The target was a cupin domain protein from Pseudomonadota.

Target sequence: MSSNAVHRDPDAIEEEVVEVSGQHRARYQMLFSADRTKTDSLTCGIAIVRPGEPLPLHRHAHAEVYFALAGAALVTVDGKDHELAEGQAIFIPGNLEHAVHAETEARLFFAFAADSYQEVRYVYLDDD

Starting nanobody sequence: EVQLVESGGGLVQAGGSLRLSCVASGITDPNGLMAWYRQPPGNERDWVATIYKTRTTYADSVKGRFTVSRDNAKNTLYLQMNSLEPEDTATYYCWDFSKNIWGQGTLVTVSS

Computed backbone of the complex, before any changes:
Amino acid sequence: MSSNAVHRDPDAIEEEVVEVSGQHRARYQMLFSADRTKTDSLTCGIAIVRPGEPLPLHRHAHAEVYFALAGAALVTVDGKDHELAEGQAIFIPGNLEHAVHAETEARLFFAFAADSYQEVRYVYLDDD
Amino acid sequence: EVQLVESGGGLVQAGGSLRLSCVASGITDPNGLMAWYRQPPGNERDWVATIYKTRTTYADSVKGRFTVSRDNAKNTLYLQMNSLEPEDTATYYCWDFSKNIWGQGTLVTVSS
Repeated sequence: MSSNAVHRDPDAIEEEVVEVSGQHRARYQMLFSADRTKTDSLTCGIAIVRPGEPLPLHRHAHAEVYFALAGAALVTVDGKDHELAEGQAIFIPGNLEHAVHAETEARLFFAFAADSYQEVRYVYLDDD
Repeated sequence: EVQLVESGGGLVQAGGSLRLSCVASGITDPNGLMAWYRQPPGNERDWVATIYKTRTTYADSVKGRFTVSRDNAKNTLYLQMNSLEPEDTATYYCWDFSKNIWGQGTLVTVSS
């Protein structure tokens, strides 16, 4: 565990683009995750959600926070839609199904109470 | 369980028009977000258009030529495609956001 501050500038962080649910691409910048930074206890990043690149319906045991840094997003939680405006936050309880869409590009800060991103096991709901 | 079935694809001459349908079987949200995507031969699947409530958005490549609409009484999503070009050739898929469900696709071939 690091006993020093770790400072990250998103302008210096490469975007990660991964295929999720077979048909969609998730795009994000990882700010803090123990496998990439000398940090612990918190995993945080910036999701970049574009029209046509939604984060499809999924769940994970860890609770999650989104904060809209730029743009607005539609966040579905437990079957209910929430319009998350720029400057607003939403808390998503663990194991509730959720998805994210944006009509124009949105940038969402996200956070988990986990040492690293690999500890957060995503379950996508495209099979049933 | 909801299933999506696209239809209306086929061969059409450049400059022509075609209307695609996507019929949902099962319970759907009449105000929910649905979208059209397309996959050109040998290429990745590209976003085409989205409808949420009454709002619509379009990829730049189709603005002004394509119109998405829906008829909630028939559980059907439509894509009206006008001024078709050979570059519009693709398999077209409809998608339900909240359920993350895709249809099987309908092929559109635009010939010159």

All structures and binding outcomes described here were computed, not measured.

## Candidate 1

The L33H/F97Y variant was predicted to bind far more weakly than the starting design, which remained the running best. Binder Leu33 had rested against target Leu74 and His101, and binder Phe97 had covered those residues plus Thr76, Ala99 and Val100. Both replacements added polarity at this patch, but the variant could not be placed reliably, leaving the cause open.

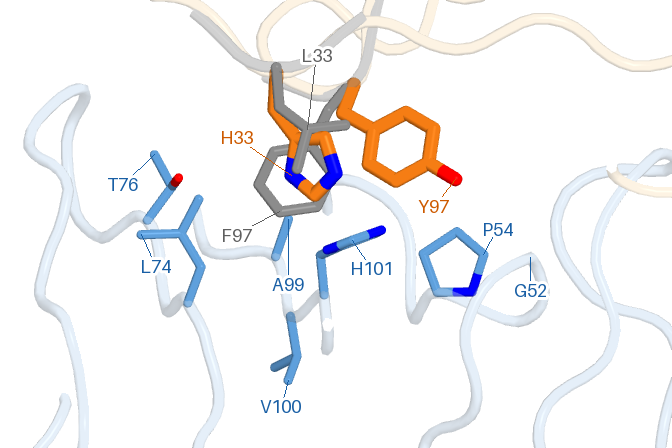
L33H/F97Y laid onto the earlier pose, with old side chains gray, new ones orange and target residues, including Leu74, Thr76 and His101, blue. Each close-up shows one of several predicted models, with close polar atoms joined by dashes; some don't hold up in repeat predictions, and the text doesn't count them.

## Candidate 2

Per the model, T50S/F97S lowered affinity sharply. Binder Thr50 had only grazed target His101, whereas binder Phe97 had lain across the target's strands. No dependable pose emerged, but serine cannot fill the space of an aromatic ring, making lost packing at 97 the likelier explanation.

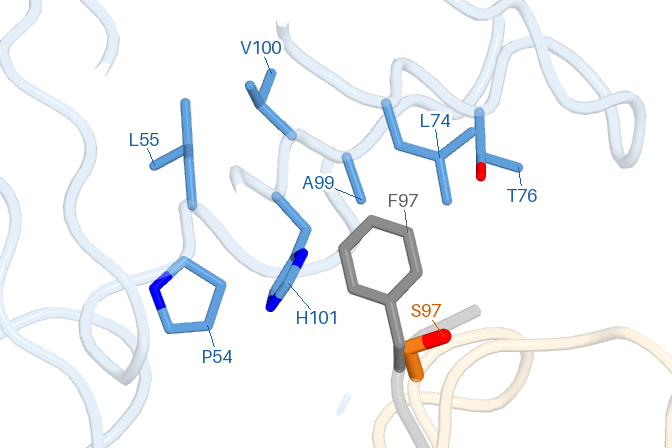
F97S laid onto the earlier pose, beside target Leu74, Ala99 and Val100.

## Candidate 3

Y52F/T57D brought a large loss of predicted affinity. Binder Tyr52 had leaned on target Leu74, and binder Thr57 had just reached target Glu103. An aspartate there may have repelled the glutamate, although the modelled complex was too uncertain to show this.

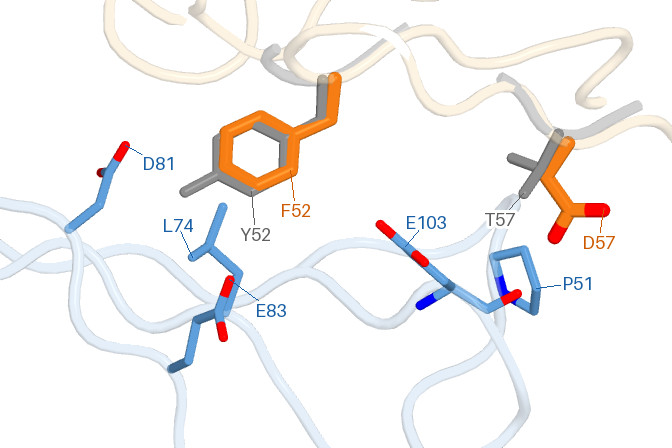
Y52F/T57D with target Leu74 and Glu103.

## Candidate 4

In the R55N/F97Y variant, the modelled interaction was strengthened, and it became the running best. Binder Tyr97 kept the phenylalanine's packing and added hydrogen bonds to target Thr76 and the backbone of Ala99. Binder Asn55 formed a hydrogen bond to target Glu103 in place of a salt bridge. Elsewhere, binder Tyr52 gained a hydrogen bond to target Asp81, binder Asp29 no longer lay near that like charge, and binder Lys53 lost its salt bridge to target Glu83. The new hydroxyl plausibly helped anchor the ring, which cast suspicion on L33H in candidate 1.

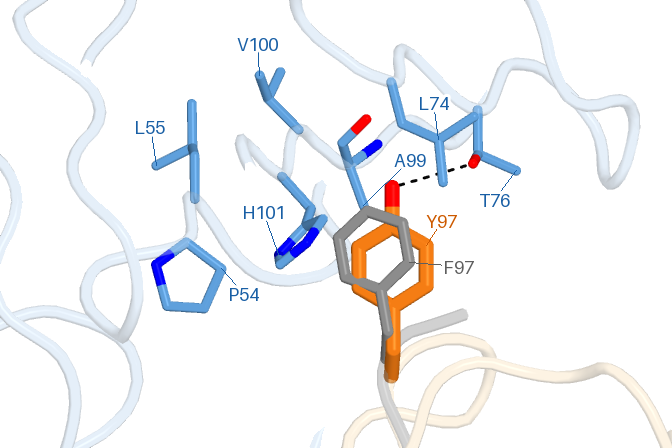
F97Y among target Leu74, Thr76, Ala99 and His101.

## Candidate 5

S98R/K99R improved predicted binding and was carried forward. Binder Ser98 had scarcely met target Leu57. The longer, positive Arg98 lay against target Thr76, hydrogen-bonded to the Gly79 backbone and formed a salt bridge with Asp81. Binder Arg99 only brushed the target, as the lysine had, so position 98 probably mattered more. The binder's Lys53 salt bridge also returned.

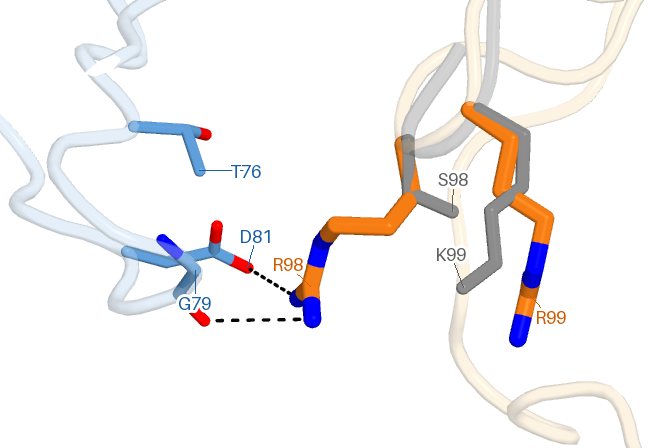
S98R/K99R with target Thr76, Gly79 and Asp81.

## Candidate 6

With K53H/W95L, expected affinity fell steeply, and no credible pose was found. Binder Lys53 had paired with target Glu83, while binder Trp95 had packed against target His24 and Pro54 and hydrogen-bonded to the former. A mostly neutral histidine would pair poorly with glutamate, and leucine lacks both the indole's breadth and its donor, so either could have contributed.

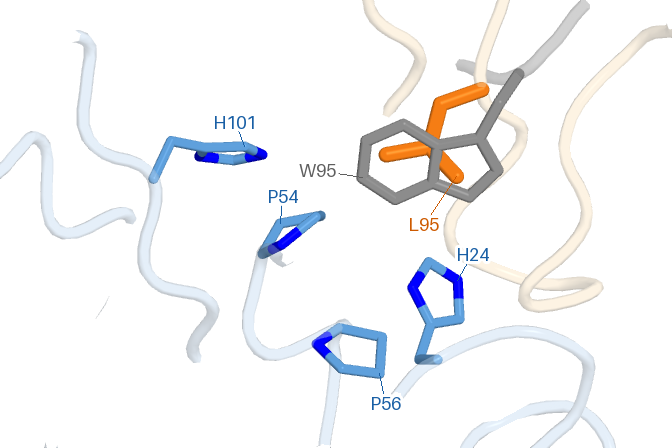
W95L near target His24 and Pro54.

## Candidate 7

The N55F/N100L variant's computed binding was far weaker than that of the running best. Binder Asn55 had made little contact, but Asn100 had hydrogen-bonded to target Ser21 and the Leu125 backbone while touching Pro56. Leucine's side chain cannot make those bonds, a possible cause that the uncertain pose could not confirm.

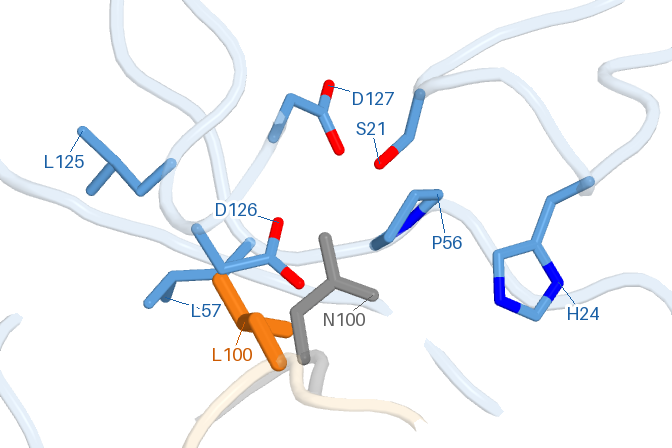
N100L laid onto the earlier pose, near target Ser21, Pro56 and Leu125.

## Candidate 8

Per the model, T28I/T57I left affinity about the same, and it was not kept. Binder position 28 made no lasting contact with either side chain. Binder Ile57 rested on target Glu103 much as threonine had, suggesting that the hydroxyl was dispensable.

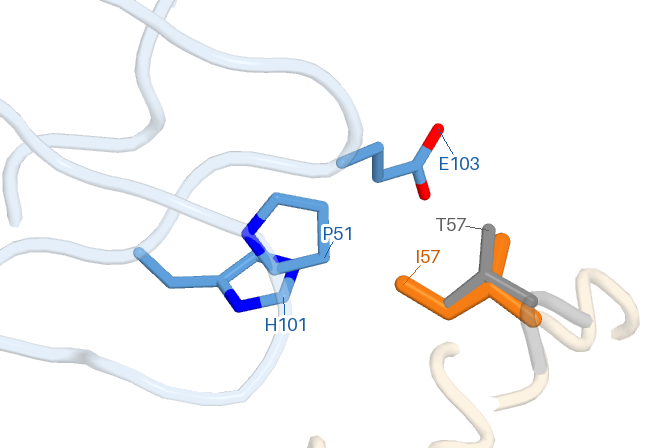
T57I beside target Pro51, His101 and Glu103.

## Candidate 9

W95F/N100I gave a large drop in predicted affinity. Binder Phe95 held target Pro54 but let go of His24. Binder Ile100 packed more widely and bonded to target Ser21 through its own backbone, yet lost the bond to Leu125. The pose shifted, and the framework lost the salt bridge from its Glu44 to target Arg25 and the hydrogen bond from its Tyr37 to target Gly52. Extra packing apparently could not replace these polar links.

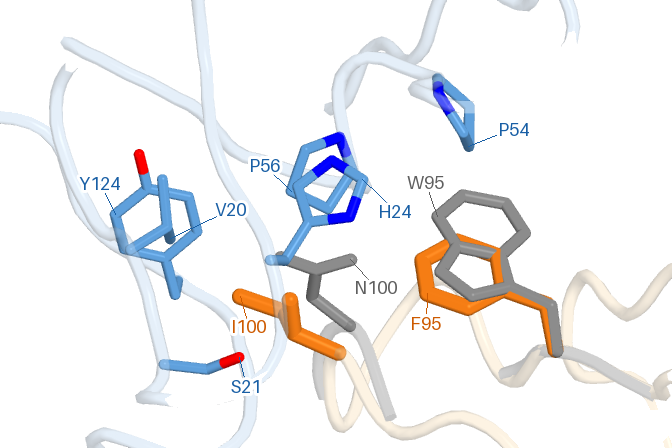
W95F/N100I with the old binder laid onto the new pose, near target Ser21, His24 and Pro54.

## Candidate 10

In the L33V/N100L variant, the modelled interaction was greatly weakened. Binder Val33 still touched target His101, and binder Leu100 still touched target Pro56, but the hydrogen bonds to target Ser21 and Leu125 were gone. The binder's Tyr37 and Arg45 also lost contacts along target Gln23 to Arg25. Asn100 may have helped hold this side of the interface together.

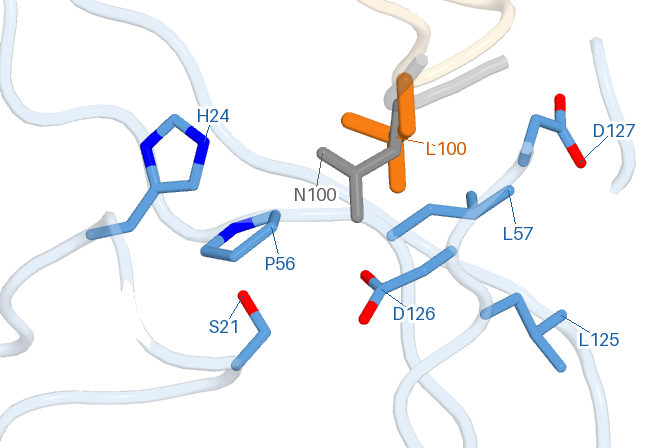
N100L with target Ser21, Pro56 and Leu125.

## Candidate 11

L33V/R99P severely impaired predicted binding. The direct contacts explained little: binder Val33 stayed on target His101, and Pro99 gave up only a glancing touch of target Asp126. Proline may have constrained the binder's CDR3 loop between Arg98 and Asn100, and binder Asp29 again approached the like-charged target Asp81.

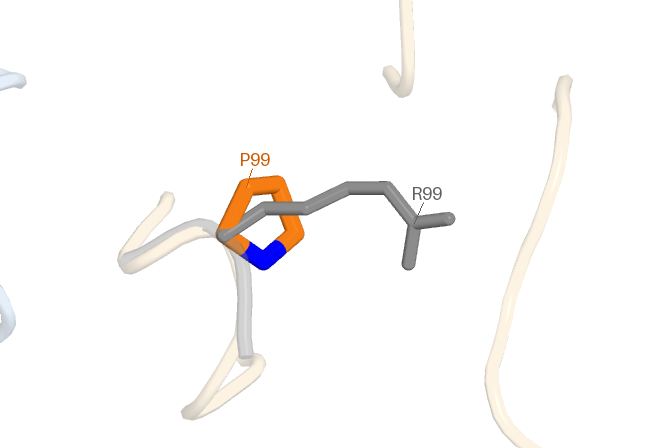
R99P, with no target residue close enough to draw.

## Candidate 12

With L33F/Y97F, expected affinity decreased greatly. Binder Phe97 lost the hydrogen bonds to target Thr76 and Ala99 and the packing against Leu74 and Thr76, though it now met Pro54. Binder Phe33 remained on target His101. This supported a role for the tyrosine hydroxyl, but added bulk at 33 may also have hurt.

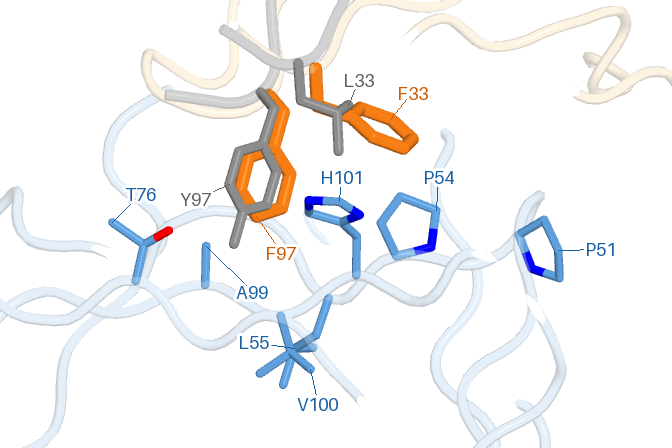
L33F/Y97F near target Pro54, Thr76, Ala99 and His101.

## Candidate 13

The Y52F/N55R/T57I variant was predicted to bind more strongly than the running best, and took its place. The binder's restored Arg55 lay along target Glu103 and formed a salt bridge with it, where asparagine had hardly reached. Binder Phe52 and Ile57 kept their contacts with target Leu74 and Glu103, respectively, while binder Lys53 lost its salt bridge. The new charge pair probably helped, and the tolerance of Phe52 pointed to T57D as the problem in candidate 3.

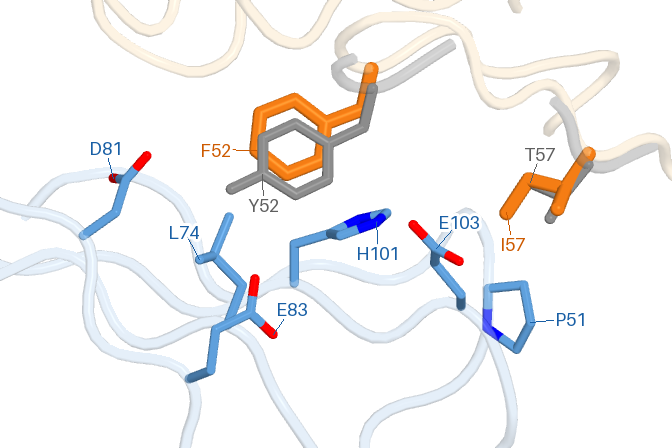
Y52F/T57I with target Pro51, Leu74 and Glu103.

## Candidate 14

Per the model, I57A/N100L/I101M cut affinity heavily and left the pose unresolved. Binder Ile101 had been peripheral, near target Asp127. Alanine at 57 offered less surface to target Glu103, and leucine again removed the amide that had bonded to target Ser21 and Leu125, but their effects could not be separated.

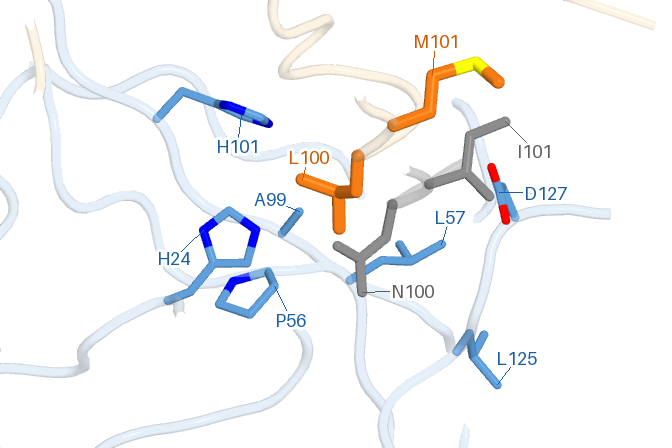
N100L/I101M near target Pro56, Leu125 and Asp127.

## Candidate 15

R55F/W95Y produced a large predicted affinity loss, with no trustworthy pose. Phenylalanine removed the charge facing target Glu103, and tyrosine may not have reproduced the tryptophan's fit against target His24 and Pro54.

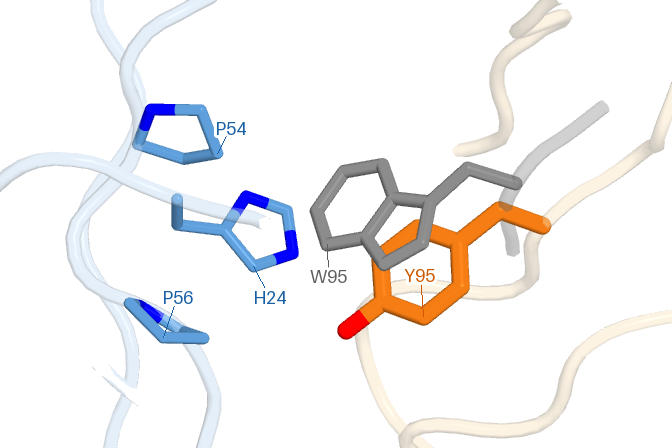
W95Y beside target His24, Pro54 and Pro56.

## Candidate 16

In the L33V/I57V/R98K variant, the computed interaction was weakened. Binder Lys98 preserved the salt bridge to target Asp81 but lost the bond to the Gly79 backbone, suggesting that arginine supplied more than charge. The smaller valines could also have contributed: Val33 only skimmed target Leu74 and His101, and Val57 met target Pro51 instead of Glu103.

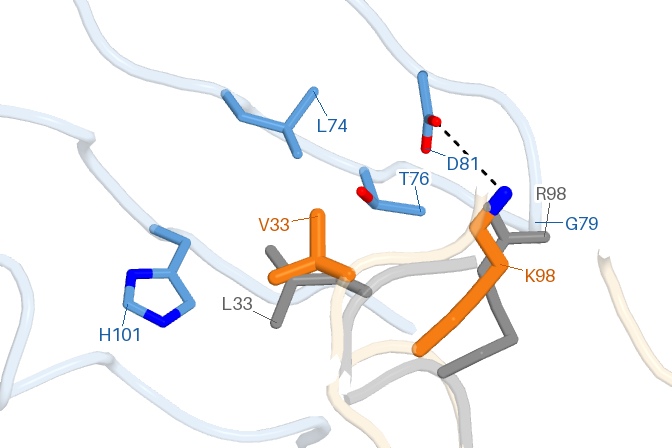
L33V/R98K with target Gly79, Asp81 and His101.

## Candidate 17

With F52H/Y97F, expected affinity decreased. Binder His52 stayed against target Leu74, but Phe97 again lacked the hydrogen bonds to target Thr76 and Ala99. Neighbouring binder Arg98 lost its bond to target Gly79, and framework links to target Arg25 loosened. The result fitted an anchoring role for the hydroxyl without isolating it.

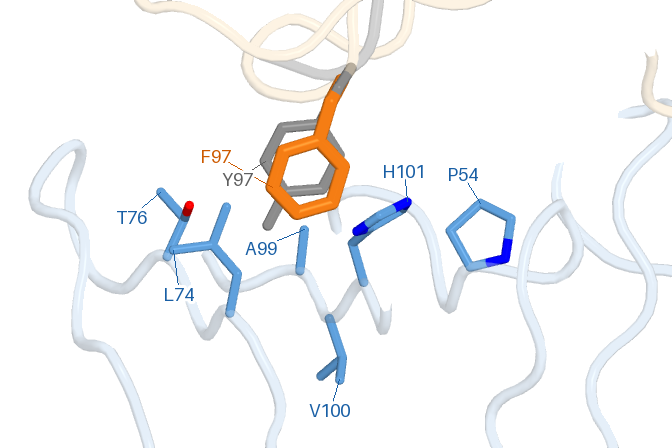
Y97F among target Leu74, Thr76, Ala99 and His101.

## What the predictions favored

The best design overall was candidate 13, which differed from the start by Y52F/T57I/F97Y/S98R/K99R and was predicted to bind far more strongly, through a confidently modelled interface.

Final sequence: EVQLVESGGGLVQAGGSLRLSCVASGITDPNGLMAWYRQPPGNERDWVATIFKTRTIYADSVKGRFTVSRDNAKNTLYLQMNSLEPEDTATYYCWDYRRNIWGQGTLVTVSS

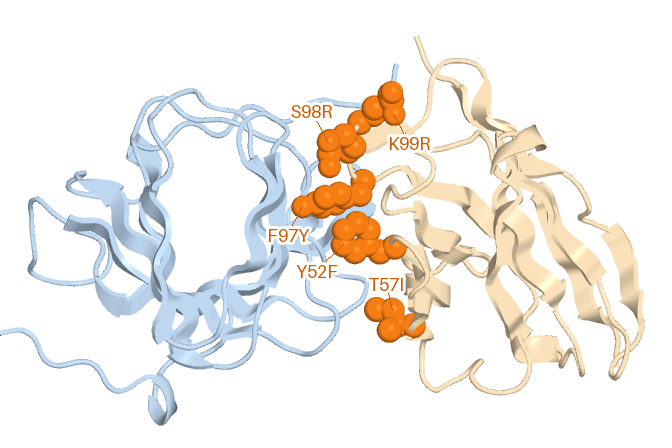
The final complex, with the target pale blue, the binder pale orange and side chains that differ from the start as orange spheres.

The predictions favored a CDR3 combining packing with polar bonds: Trp95 against target His24 and Pro54, Tyr97 bonded to target Thr76 and Ala99, Arg98 reaching target Gly79 and Asp81, and Asn100 linking target Ser21 and Leu125. Around it, they favored Leu33 on target His101, an aromatic residue at 52 on target Leu74, and positive Arg55 with nonpolar Ile57 at target Glu103. Binder framework residues Tyr37, Glu44 to Trp47 and Trp102 completed the interface but were never varied.

Because replacements always came together, these preferences were inferences. The predictions disfavored candidates that replaced Leu33 or Trp95, removed the ring or hydroxyl at 97, made position 100 hydrophobic, put proline at 99, or placed a negative charge beside target Glu103.